The surface this binder covers on its target, the low molecular weight protein arginine phosphatase from Alicyclobacillus, is a patch of loops flanked by helices. It mixes greasy and aromatic side chains with acidic ones, and one of its loops holds the enzyme family's catalytic cysteine. Every structure and every verdict on binding here is computed from a modelled interface, not measured in a laboratory.

Target sequence: MQILFVCTGNTCRSPMAAALARHHAAIHGLDATIDSAGIYAVPGQPMTPLATDALIRRHVVVPQHNSKPVSPSLISDADFIFTMTTSHKADLLREFPGAAGKTYTLREFVEGGAAGDVPDPFGGPAEVYEACADALNSVVEQLIRKLAEEQGR

The loops offer Thr8, Thr11, Tyr40, Val42 and Phe122, while acidic Asp91 and Glu95 sit on a helix and Asp120 on a loop. The binder is a 66-residue minibinder that meets this patch with its first and third helices.

Starting design, the first working design: NAEADREEVRKQLLQDMRKAQGLSPEAQRRMEAEADRLAERVYRGELTKRQAFDAGFRKLEELQNQ

Backbone model:
Amino acid sequence: MQILFVCTGNTCRSPMAAALARHHAAIHGLDATIDSAGIYAVPGQPMTPLATDALIRRHVVVPQHNSKPVSPSLISDADFIFTMTTSHKADLLREFPGAAGKTYTLREFVEGGAAGDVPDPFGGPAEVYEACADALNSVVEQLIRKLAEEQGR
Amino acid sequence: NAEADREEVRKQLLQDMRKAQGLSPEAQRRMEAEADRLAERVYRGELTKRQAFDAGFRKLEELQNQ
């Protein structure tokens, strides 16, 4: 199973989501390859320090991360694509309309249609990144548990 | 819509500038002006968001190498 998390720049939300997803996949026994990318990413940027701090405080392995843009191969290879916002989903499907059947806004997929977007923590203080990490940790754990149950069937 | 796209382009290019290292205050002002120009061209329908971000990333790289 191939899972792709997508945000704008691939330095905060999507690499945090991917790291949290790997953490929960190991706990809940999901056999998956998990990656992240950005719709409008400058290639080669590390995860922001406040995002890495949030993962460390939660005892999550911090990957060696280099930002990368979405690409035809990343989109083609993914079984599931989870975007942080509805705007990300709309932009992704404008460029890759063939991905419509496997692309979801993360919170909408896990929590239902009224759940909203994962806000961008960039430029905020540490507590904004911590709140973002808490929200992502909760929704990503629910996602991984759901997919692990479905895979074991 | 065109107004939301303008806001997104300007905001995101300024975030990318703040992530960059080695920019002088003058280079930062030049990047701010470029972000405003590209966002406005998106608003006018002269550029797609993709084209604006590609141009903005090239400008940022240019300014980092000076």
């Amino acid at each position: 199973m191939q899972i792709l998390f997508v945000c704008t720049g691939n330095t905060c939300r999507s690499p945090m989501a991917a790291a949290l997803a790997r953490h929960h996949a190991a706990i809940h026994g999901l056999d998956a390859t998990i990656d992240s990318a950005g719709i409008y990413a400058v290639p080669g940027q590390p995860m922001t320090p406040l995002a890495t701090d949030a993962l460390i405080r939660r005892h999550v392995v911090v990957p060696q991360h280099n930002s990368k843009p979405v690409s035809p191969s990343l989109i083609s290879d993914a079984d599931f694509i989870f975007t942080m916002t509805t705007s990300h989903k709309a932009d992704l499907l404008r460029e890759f309309p063939g991905a419509a059947g496997k692309t979801y806004t993360l919170r909408e997929f896990v929590e239902g249609g009224a759940a909203g977007d994962v806000p961008d923590p960039f430029g905020g203080p540490a507590e904004v990144y911590e709140a973002c990490a808490d929200a992502l940790n909760s929704v990503v754990e629910q996602l991984i548990r759901k997919l692990a149950e479905e895979q074991g069937r | 819509n065109a107004e939301a796209d303008r806001e997104e382009v300007r905001k995101q290019l300024l975030q990318d500038m703040r992530k960059a290292q080695g920019l002088s205050p003058e280079a930062q002002r030049r990047m701010e002006a470029e972000a405003d120009r590209l966002a406005e061209r998106v608003y006018r329908g002269e550029l797609t968001k993709r084209q604006a971000f590609d141009a903005g990333f090239r400008k940022l790289e240019e300014l980092q190498n000076q």

## Trial 1: positions 18, 49 and 53

Is binding to the target enhanced by the p.Arg18Met, p.Lys49Gly and p.Phe53Tyr variant?

Prediction: No, greatly diminished. The model finds no reliable placement for the variant, so no new contacts can be read. In the working design, helix 1's Arg18 only grazes target Phe122. On helix 3, Lys49 forms a salt bridge with target Asp91, though near the like-charged Arg94, and Phe53 packs against target Tyr40. Glycine cannot replace the lysine's charge, a plausible contributor, but the three changes are not separated. The working design stays.

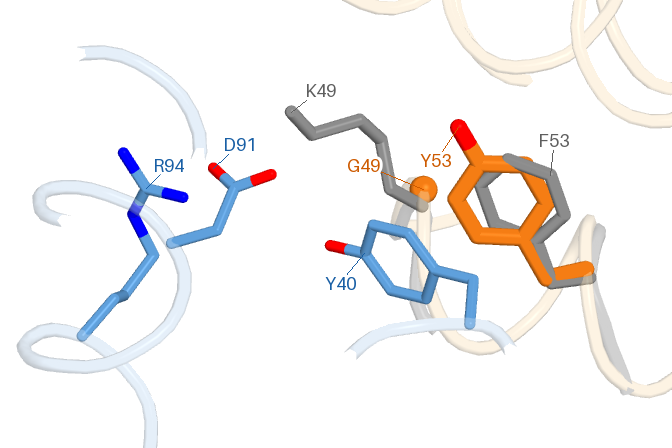
Close-up of p.Phe53Tyr and p.Lys49Gly, laid onto the earlier pose, with the old side chain gray, the new one orange and target Tyr40, Asp91 and Arg94 blue. Only one of the repeated predictions is pictured each time, with dashes for its possible hydrogen bonds; the text goes by what most predictions agree on, which may be fewer bonds.

## Trial 2: position 49

Does p.Lys49Phe improve complementarity at the interface with the target?

Prediction: No, binding worsens by a large margin. This change stands alone, so the loss belongs to position 49. Lysine pairs with target Asp91; phenylalanine is bulky and uncharged and cannot, which probably matters here. Again no dependable pose emerges, and the working design is kept.

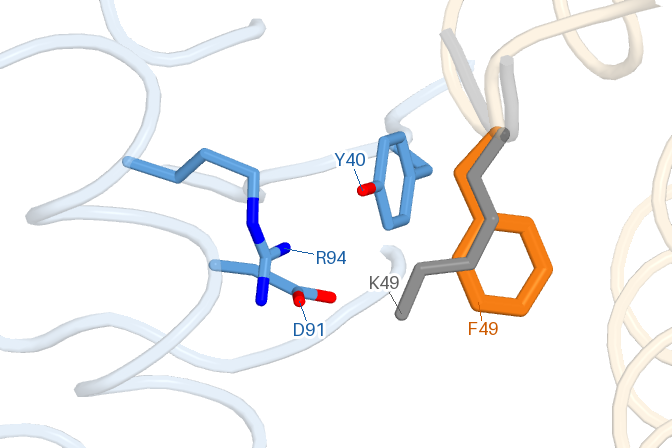
Close-up of p.Lys49Phe, laid onto the earlier pose, with target Tyr40, Asp91 and Arg94.

## Trial 3: positions 49, 50 and 53

Would you be able to tell me whether p.Lys49Met, p.Arg50Glu and p.Phe53Met together damage the interface between this binder and the target?

Prediction: Yes, binding likely suffers, and severely. All three sit on helix 3. Arg50 hydrogen-bonds to the backbone of target Ile39, packs on Tyr40 and forms a salt bridge with target Glu95. Glutamate would set like charge against Glu95, a likely part of the problem, while methionine at 49 gives up the charge facing Asp91. The variant has no trustworthy pose, and the shares of blame stay unknown. The working design is unchanged.

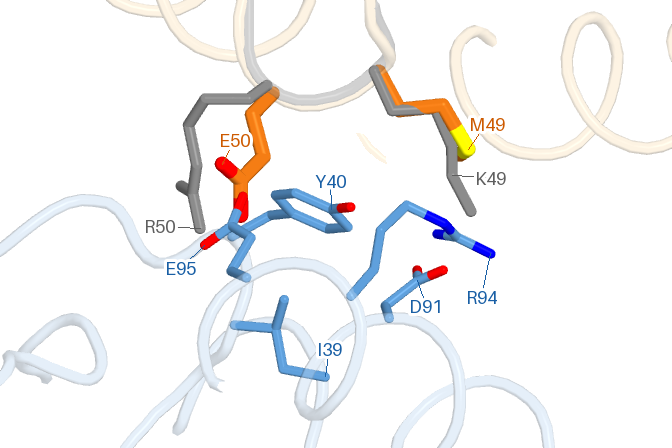
Close-up of p.Arg50Glu and p.Lys49Met, laid onto the earlier pose, with target Ile39, Tyr40, Asp91, Arg94 and Glu95.

## Trial 4: positions 12, 15 and 49

Is binding lost with p.Gln12Tyr, p.Gln15Tyr and p.Lys49Arg?

Prediction: Yes, binding declines. On helix 1, Tyr12 keeps the packing on target Thr8 and adds Phe122 and a hydrogen bond to Asp120. Tyr15 still packs on Phe122 but loses its own hydrogen bond to Asp120. Arg49 keeps the salt bridge with Asp91 and adds packing on Tyr40 and Ser87. The binder also shifts, and Lys19 loses its contacts with target Thr11 and Phe122. Perhaps two bulky tyrosines force that shift, but the trial cannot prove it. The working design remains.

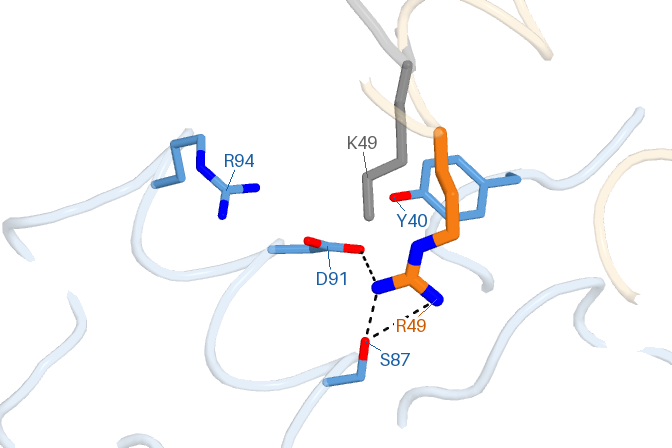
Close-up of p.Lys49Arg with target Tyr40, Ser87, Asp91 and Arg94.

## Trial 5: position 18

Is binding to the target enhanced by the p.Arg18His variant?

Prediction: No, essentially unaltered. Arg18 on helix 1 only brushes target Phe122, and His18 makes no lasting contact at all. Elsewhere, Glu8 and Lys11 gain hydrogen bonds, to Thr8 and to the backbone of Phe122, while Lys19 stops packing on Phe122. A side chain with so little to lose is probably easy to swap. The change is not carried forward.

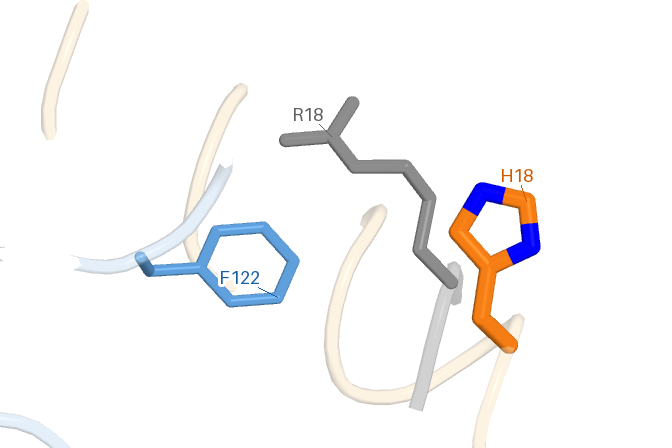
Close-up of p.Arg18His with target Phe122.

## Trial 6: position 50

Does p.Arg50Gly improve complementarity at the interface with the target?

Prediction: No, binding worsens greatly. Arg50 alone is changed here. Its hydrogen bond to the backbone of target Ile39, packing on Tyr40 and salt bridge with Glu95 all depend on a side chain that glycine lacks, which is the likely reason. The model cannot place the variant with confidence, and the working design stands.

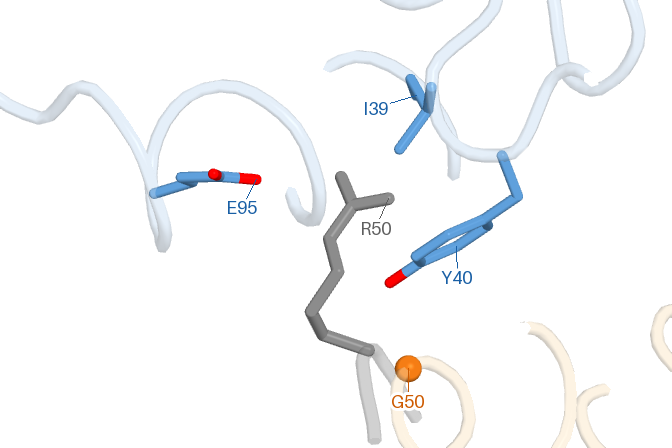
Close-up of p.Arg50Gly with target Ile39, Tyr40 and Glu95.

## Trial 7: positions 16, 17 and 18

Would you be able to tell me whether p.Asp16Asn, p.Met17Val and p.Arg18His damage the interface between this binder and the target?

Prediction: No, they likely benefit binding. Asp16 on helix 1 only grazes target Val42. Asn16 packs on Val42 and hydrogen-bonds to target Gln45 through both side chain and backbone. Position 17 has no steady contact before or after, and His18 merely grazes Phe122. An uncharged amide may suit polar Gln45 better than a carboxylate, though the changes arrive together. All three enter the new working design.

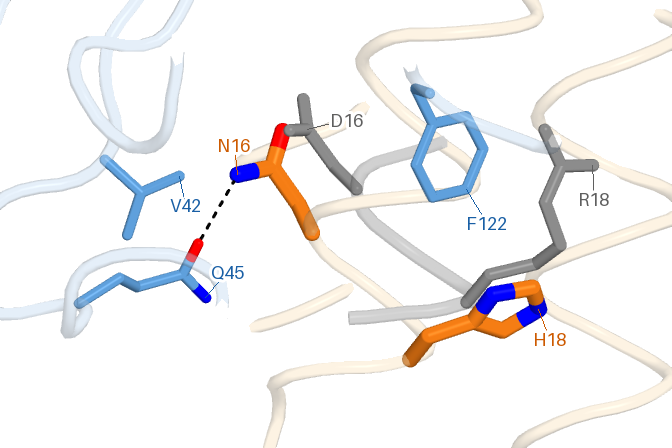
Close-up of p.Asp16Asn and p.Arg18His with target Val42, Gln45 and Phe122.

## Trial 8: positions 11, 20 and 53

Is binding lost with p.Lys11Asp, p.Ala20Ile and p.Phe53Tyr?

Prediction: Yes, binding declines steeply. Lys11 on helix 1 packs on target Phe122, Ala20 in the following loop lightly touches Gln45, and Phe53 on helix 3 packs on Tyr40. No reliable pose survives. Aspartate is shorter than lysine and reverses its charge, close to acidic Asp120, so it is one suspect among three. The working design is retained.

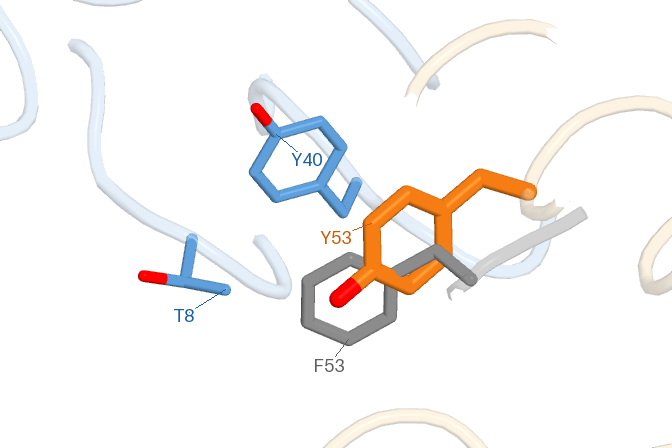
Close-up of p.Phe53Tyr with target Thr8 and Tyr40.

## Trial 9: positions 11, 12 and 16

Is binding to the target enhanced by the p.Lys11Trp, p.Gln12His and p.Asn16His variant?

Prediction: No, diminished. All three lie on helix 1. Trp11 keeps packing on target Phe122 and reaches Gly123. His12 stays on Thr8 but trades a hydrogen bond to the backbone of Gly9 for one to Asp120. His16 still packs on Val42 yet loses both hydrogen bonds to Gln45, and Lys19 loses contacts with Thr11, Gln45 and Thr48. Added aromatic surface apparently does not repay the lost polar contacts. The working design holds its place.

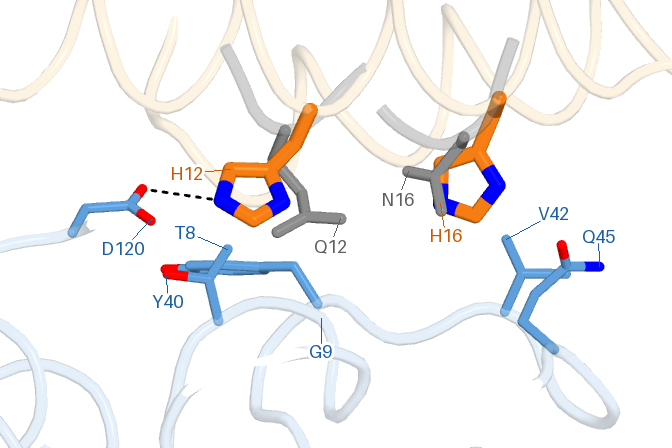
Close-up of p.Gln12His and p.Asn16His with target Thr8, Gly9, Tyr40, Val42, Gln45 and Asp120.

## Trial 10: positions 8, 12 and 19

Does the set p.Glu8His, p.Gln12Glu and p.Lys19Ala improve complementarity at the interface with the target?

Prediction: No, binding worsens heavily. On helix 1, Glu8 hydrogen-bonds to and packs on target Thr8, despite like-charged Asp91 nearby. Gln12 touches Thr8 and the backbone of Gly9. Lys19 packs on Thr11 and Gln45 and hydrogen-bonds to Thr48. Alanine is too short to keep Lys19's reach, a possible factor, but no confident pose exists to divide the blame. The working design is unchanged.

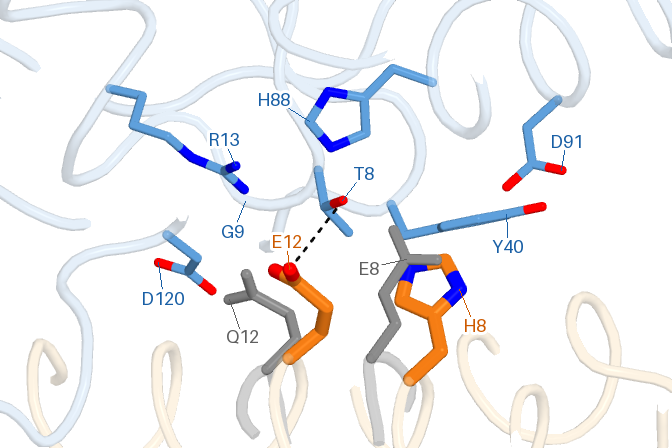
Close-up of p.Glu8His and p.Gln12Glu with target Thr8, Gly9, Arg13, Tyr40, His88, Asp91 and Asp120.

## Trial 11: position 19

Would you be able to tell me whether p.Lys19Arg damages the interface between this binder and the target?

Prediction: No, binding likely holds at about the same level. Arg19 keeps the hydrogen bond to target Thr48. It exchanges packing on Thr11 and Gln45 for packing on Pro46 and a hydrogen bond to that residue's backbone, while Asn16 loses its backbone hydrogen bond to Gln45. Two long, positively charged side chains seem to serve similarly here. Lysine stays in the working design.

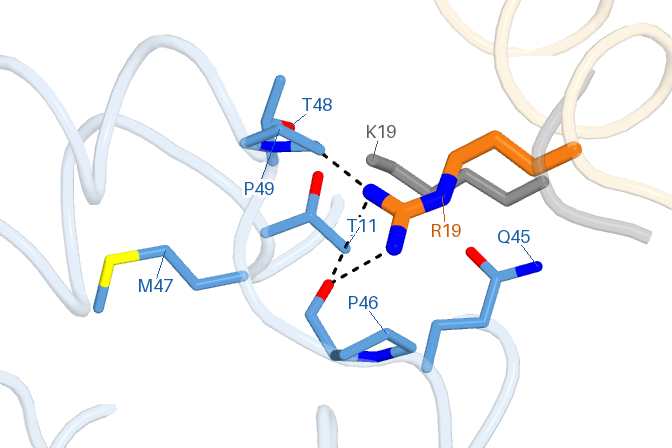
Close-up of p.Lys19Arg with target Thr11, Gln45, Pro46, Met47, Thr48 and Pro49.

## Trial 12: positions 13, 19 and 44

Is binding lost with p.Leu13Gln, p.Lys19Leu and p.Arg44Asn?

Prediction: No, it's gained, and by a large margin. Leu19 gives up the hydrogen bond to target Thr48 but packs on Thr11, Gln45 and Pro46. Positions 13, on helix 1, and 44, on helix 2, have no steady target contact before or after. On helix 3, Phe53 adds packing on Thr8, and Phe57 trades Tyr40 and Ala41 for Pro43. Greasy leucine plausibly suits Pro46, but no trial isolates it. All three changes join the working design.

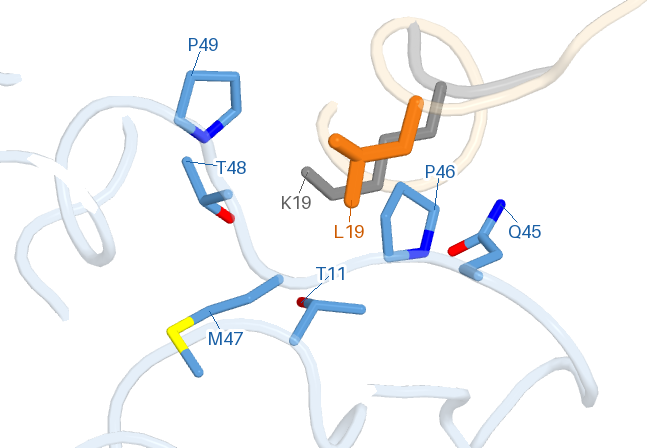
Close-up of p.Lys19Leu with target Thr11, Gln45, Pro46, Met47, Thr48 and Pro49.

## Trial 13: positions 15, 16 and 49

Is binding to the target enhanced by the p.Gln15Phe, p.Asn16Arg and p.Lys49Ile variant?

Prediction: No, strongly diminished. Gln15 hydrogen-bonds to target Thr11 and Thr48 and packs on Phe122; Asn16 packs on Val42 and Gln45. Lys49 packs on Tyr40, hydrogen-bonds to Ser87 and pairs with Asp91. Phenylalanine and isoleucine cannot supply those side-chain polar contacts, a reasonable partial explanation. The pose is unreliable, and the working design stays.

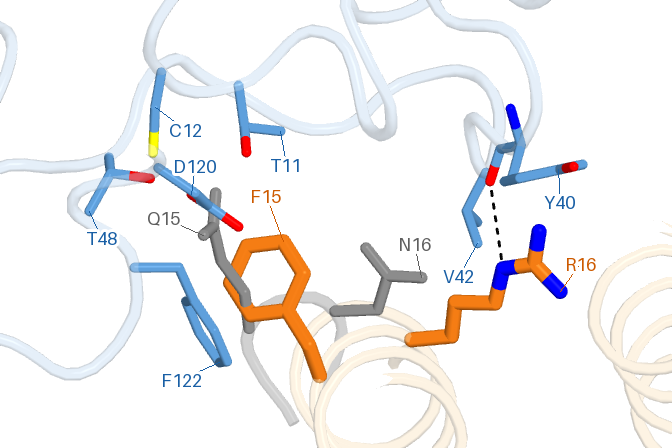
Close-up of p.Gln15Phe and p.Asn16Arg with target Thr11, Cys12, Tyr40, Val42, Thr48, Asp120 and Phe122.

## Trial 14: positions 11, 18 and 49

Does the set p.Lys11Arg, p.His18Met and p.Lys49His improve complementarity at the interface with the target?

Prediction: No, binding worsens sharply. Lys11 hydrogen-bonds to the backbone of target Asp120 and Phe122, and His18 barely meets Phe122. Histidine at 49 is shorter than lysine and mostly uncharged at neutral pH, so it may pair poorly with Asp91. With no dependable pose, that remains a guess about one change of three. The working design is kept.

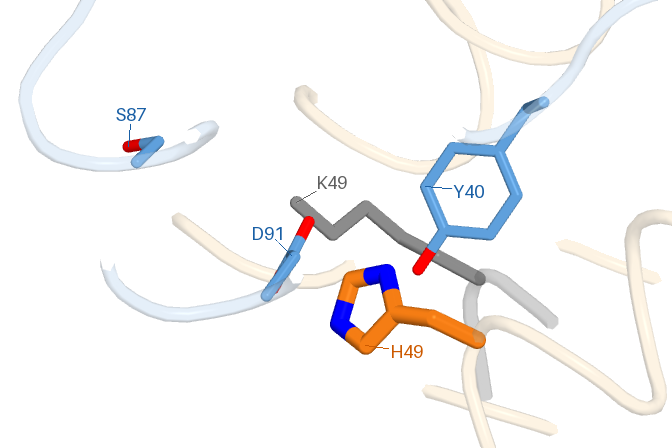
Close-up of p.Lys49His with target Tyr40, Ser87 and Asp91.

## Trial 15: position 8

Would you be able to tell me whether p.Glu8Gly damages the interface between this binder and the target?

Prediction: Yes, binding likely suffers, by a large margin. Gly8 keeps no steady contact, so the hydrogen bond and packing on target Thr8 vanish. Gln12 also loses Gly9, and Leu14 loses Phe122, while Lys11 gains a salt bridge with Asp120. Removing the like charge near Asp91 does not compensate; the missing side chain probably costs more. Glu8 remains in the working design.

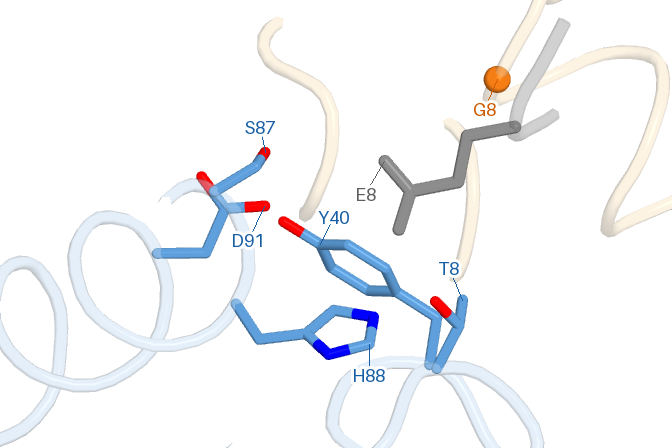
Close-up of p.Glu8Gly with target Thr8, Tyr40, Ser87, His88 and Asp91.

## Trial 16: position 57

Is binding lost with p.Phe57Arg?

Prediction: No, it's gained. Phe57 on helix 3 packs on target Val42 and Pro43; Arg57 keeps only Val42. The contacts do not explain why losing one should help, so the gain is best taken as an observation about this position. Arg57 enters the working design.

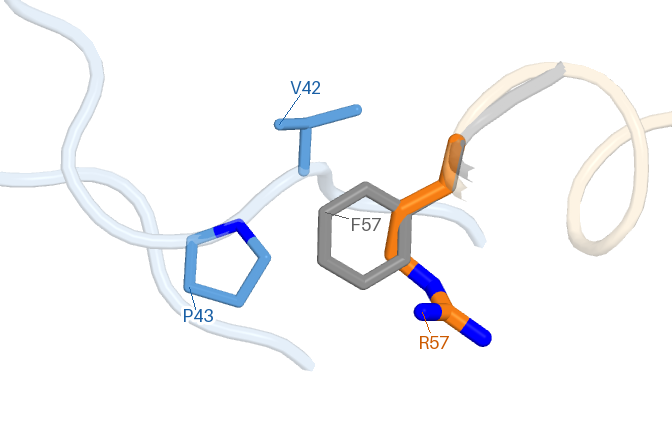
Close-up of p.Phe57Arg with target Val42 and Pro43.

## Trial 17: positions 20, 50 and 53

Is binding to the target enhanced by the p.Ala20His, p.Arg50Thr and p.Phe53Leu variant?

Prediction: No, greatly diminished. Ala20 only touches target Gln45, but Arg50 bonds to the backbone of Ile39 and to Glu95, and Phe53 packs on Thr8 and Tyr40. Threonine is short and uncharged, so it cannot keep the salt bridge, a likely contributor. No confident pose forms, and the working design stands.

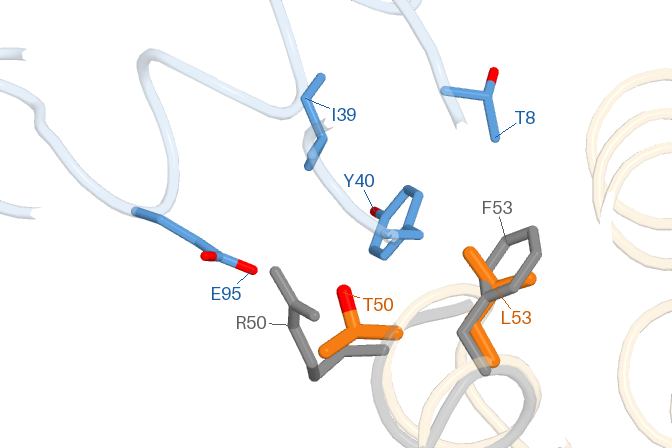
Close-up of p.Arg50Thr and p.Phe53Leu, laid onto the earlier pose, with target Thr8, Ile39, Tyr40 and Glu95.

## Trial 18: position 8

Does p.Glu8Pro improve complementarity at the interface with the target?

Prediction: No, binding worsens greatly. Pro8 makes no steady contact, ending the hydrogen bond and packing on target Thr8. Gln12 loses Gly9 and Asn16 loses its packing on Gln45. As with glycine, proline's side chain offers no hydrogen bond to Thr8, which likely matters. Glu8 stays.

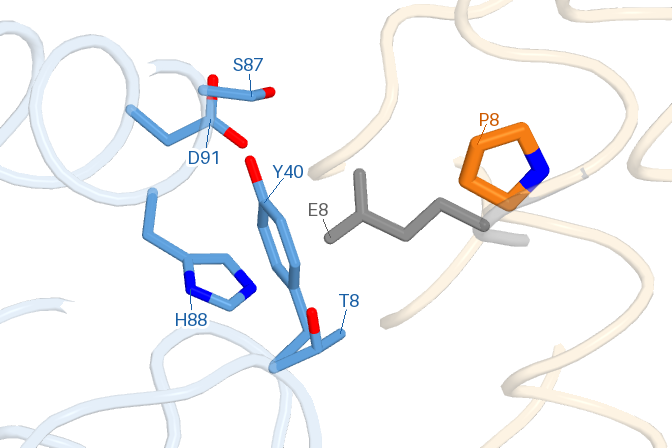
Close-up of p.Glu8Pro with target Thr8, Tyr40, Ser87, His88 and Asp91.

## What this target wants from a binder

The working design after the last trial is the best overall, predicted to bind far better than the start. It carries Asn16, Val17, His18, Gln13, Leu19, Asn44 and Arg57.

Final design: NAEADREEVRKQQLQNVHLAQGLSPEAQRRMEAEADRLAERVYNGELTKRQAFDAGRRKLEELQNQ

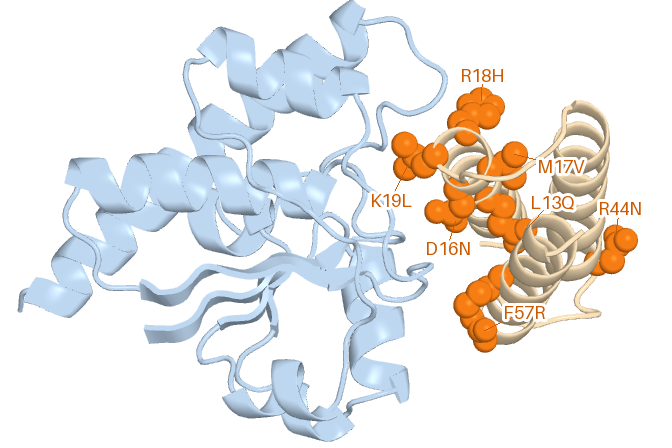
The whole final complex, target pale blue and binder pale orange, with the side chains that differ from the start as orange spheres.

The predictions favor a polar, acidic anchor at binder position 8, where glutamate meets target Thr8; glycine and proline each fail there alone. They favor a long, positive side chain at 50, reaching Ile39 and Glu95, and lysine at 49, facing Asp91. Phenylalanine at 49 and glycine at 50 each fail alone. Arginine at 49 keeps the salt bridge, but its trial also alters two glutamines, so its own merit is open.

Other lessons are softer. Asparagine at 16, beside Val42 and Gln45, and leucine at 19, against Thr11, Gln45 and Pro46, both arrive in improved groups. Lys11, Gln12, Gln15 and Phe53 resist every replacement tried, but always in company. Arginine at 57 helps alone, for reasons the contacts leave unclear, and position 18 tolerates histidine.

What to avoid is clearest on helix 3: stripping away the charges that answer Asp91 and Glu95. On helix 1, extra aromatic bulk is not a dependable substitute for well-placed polar contacts.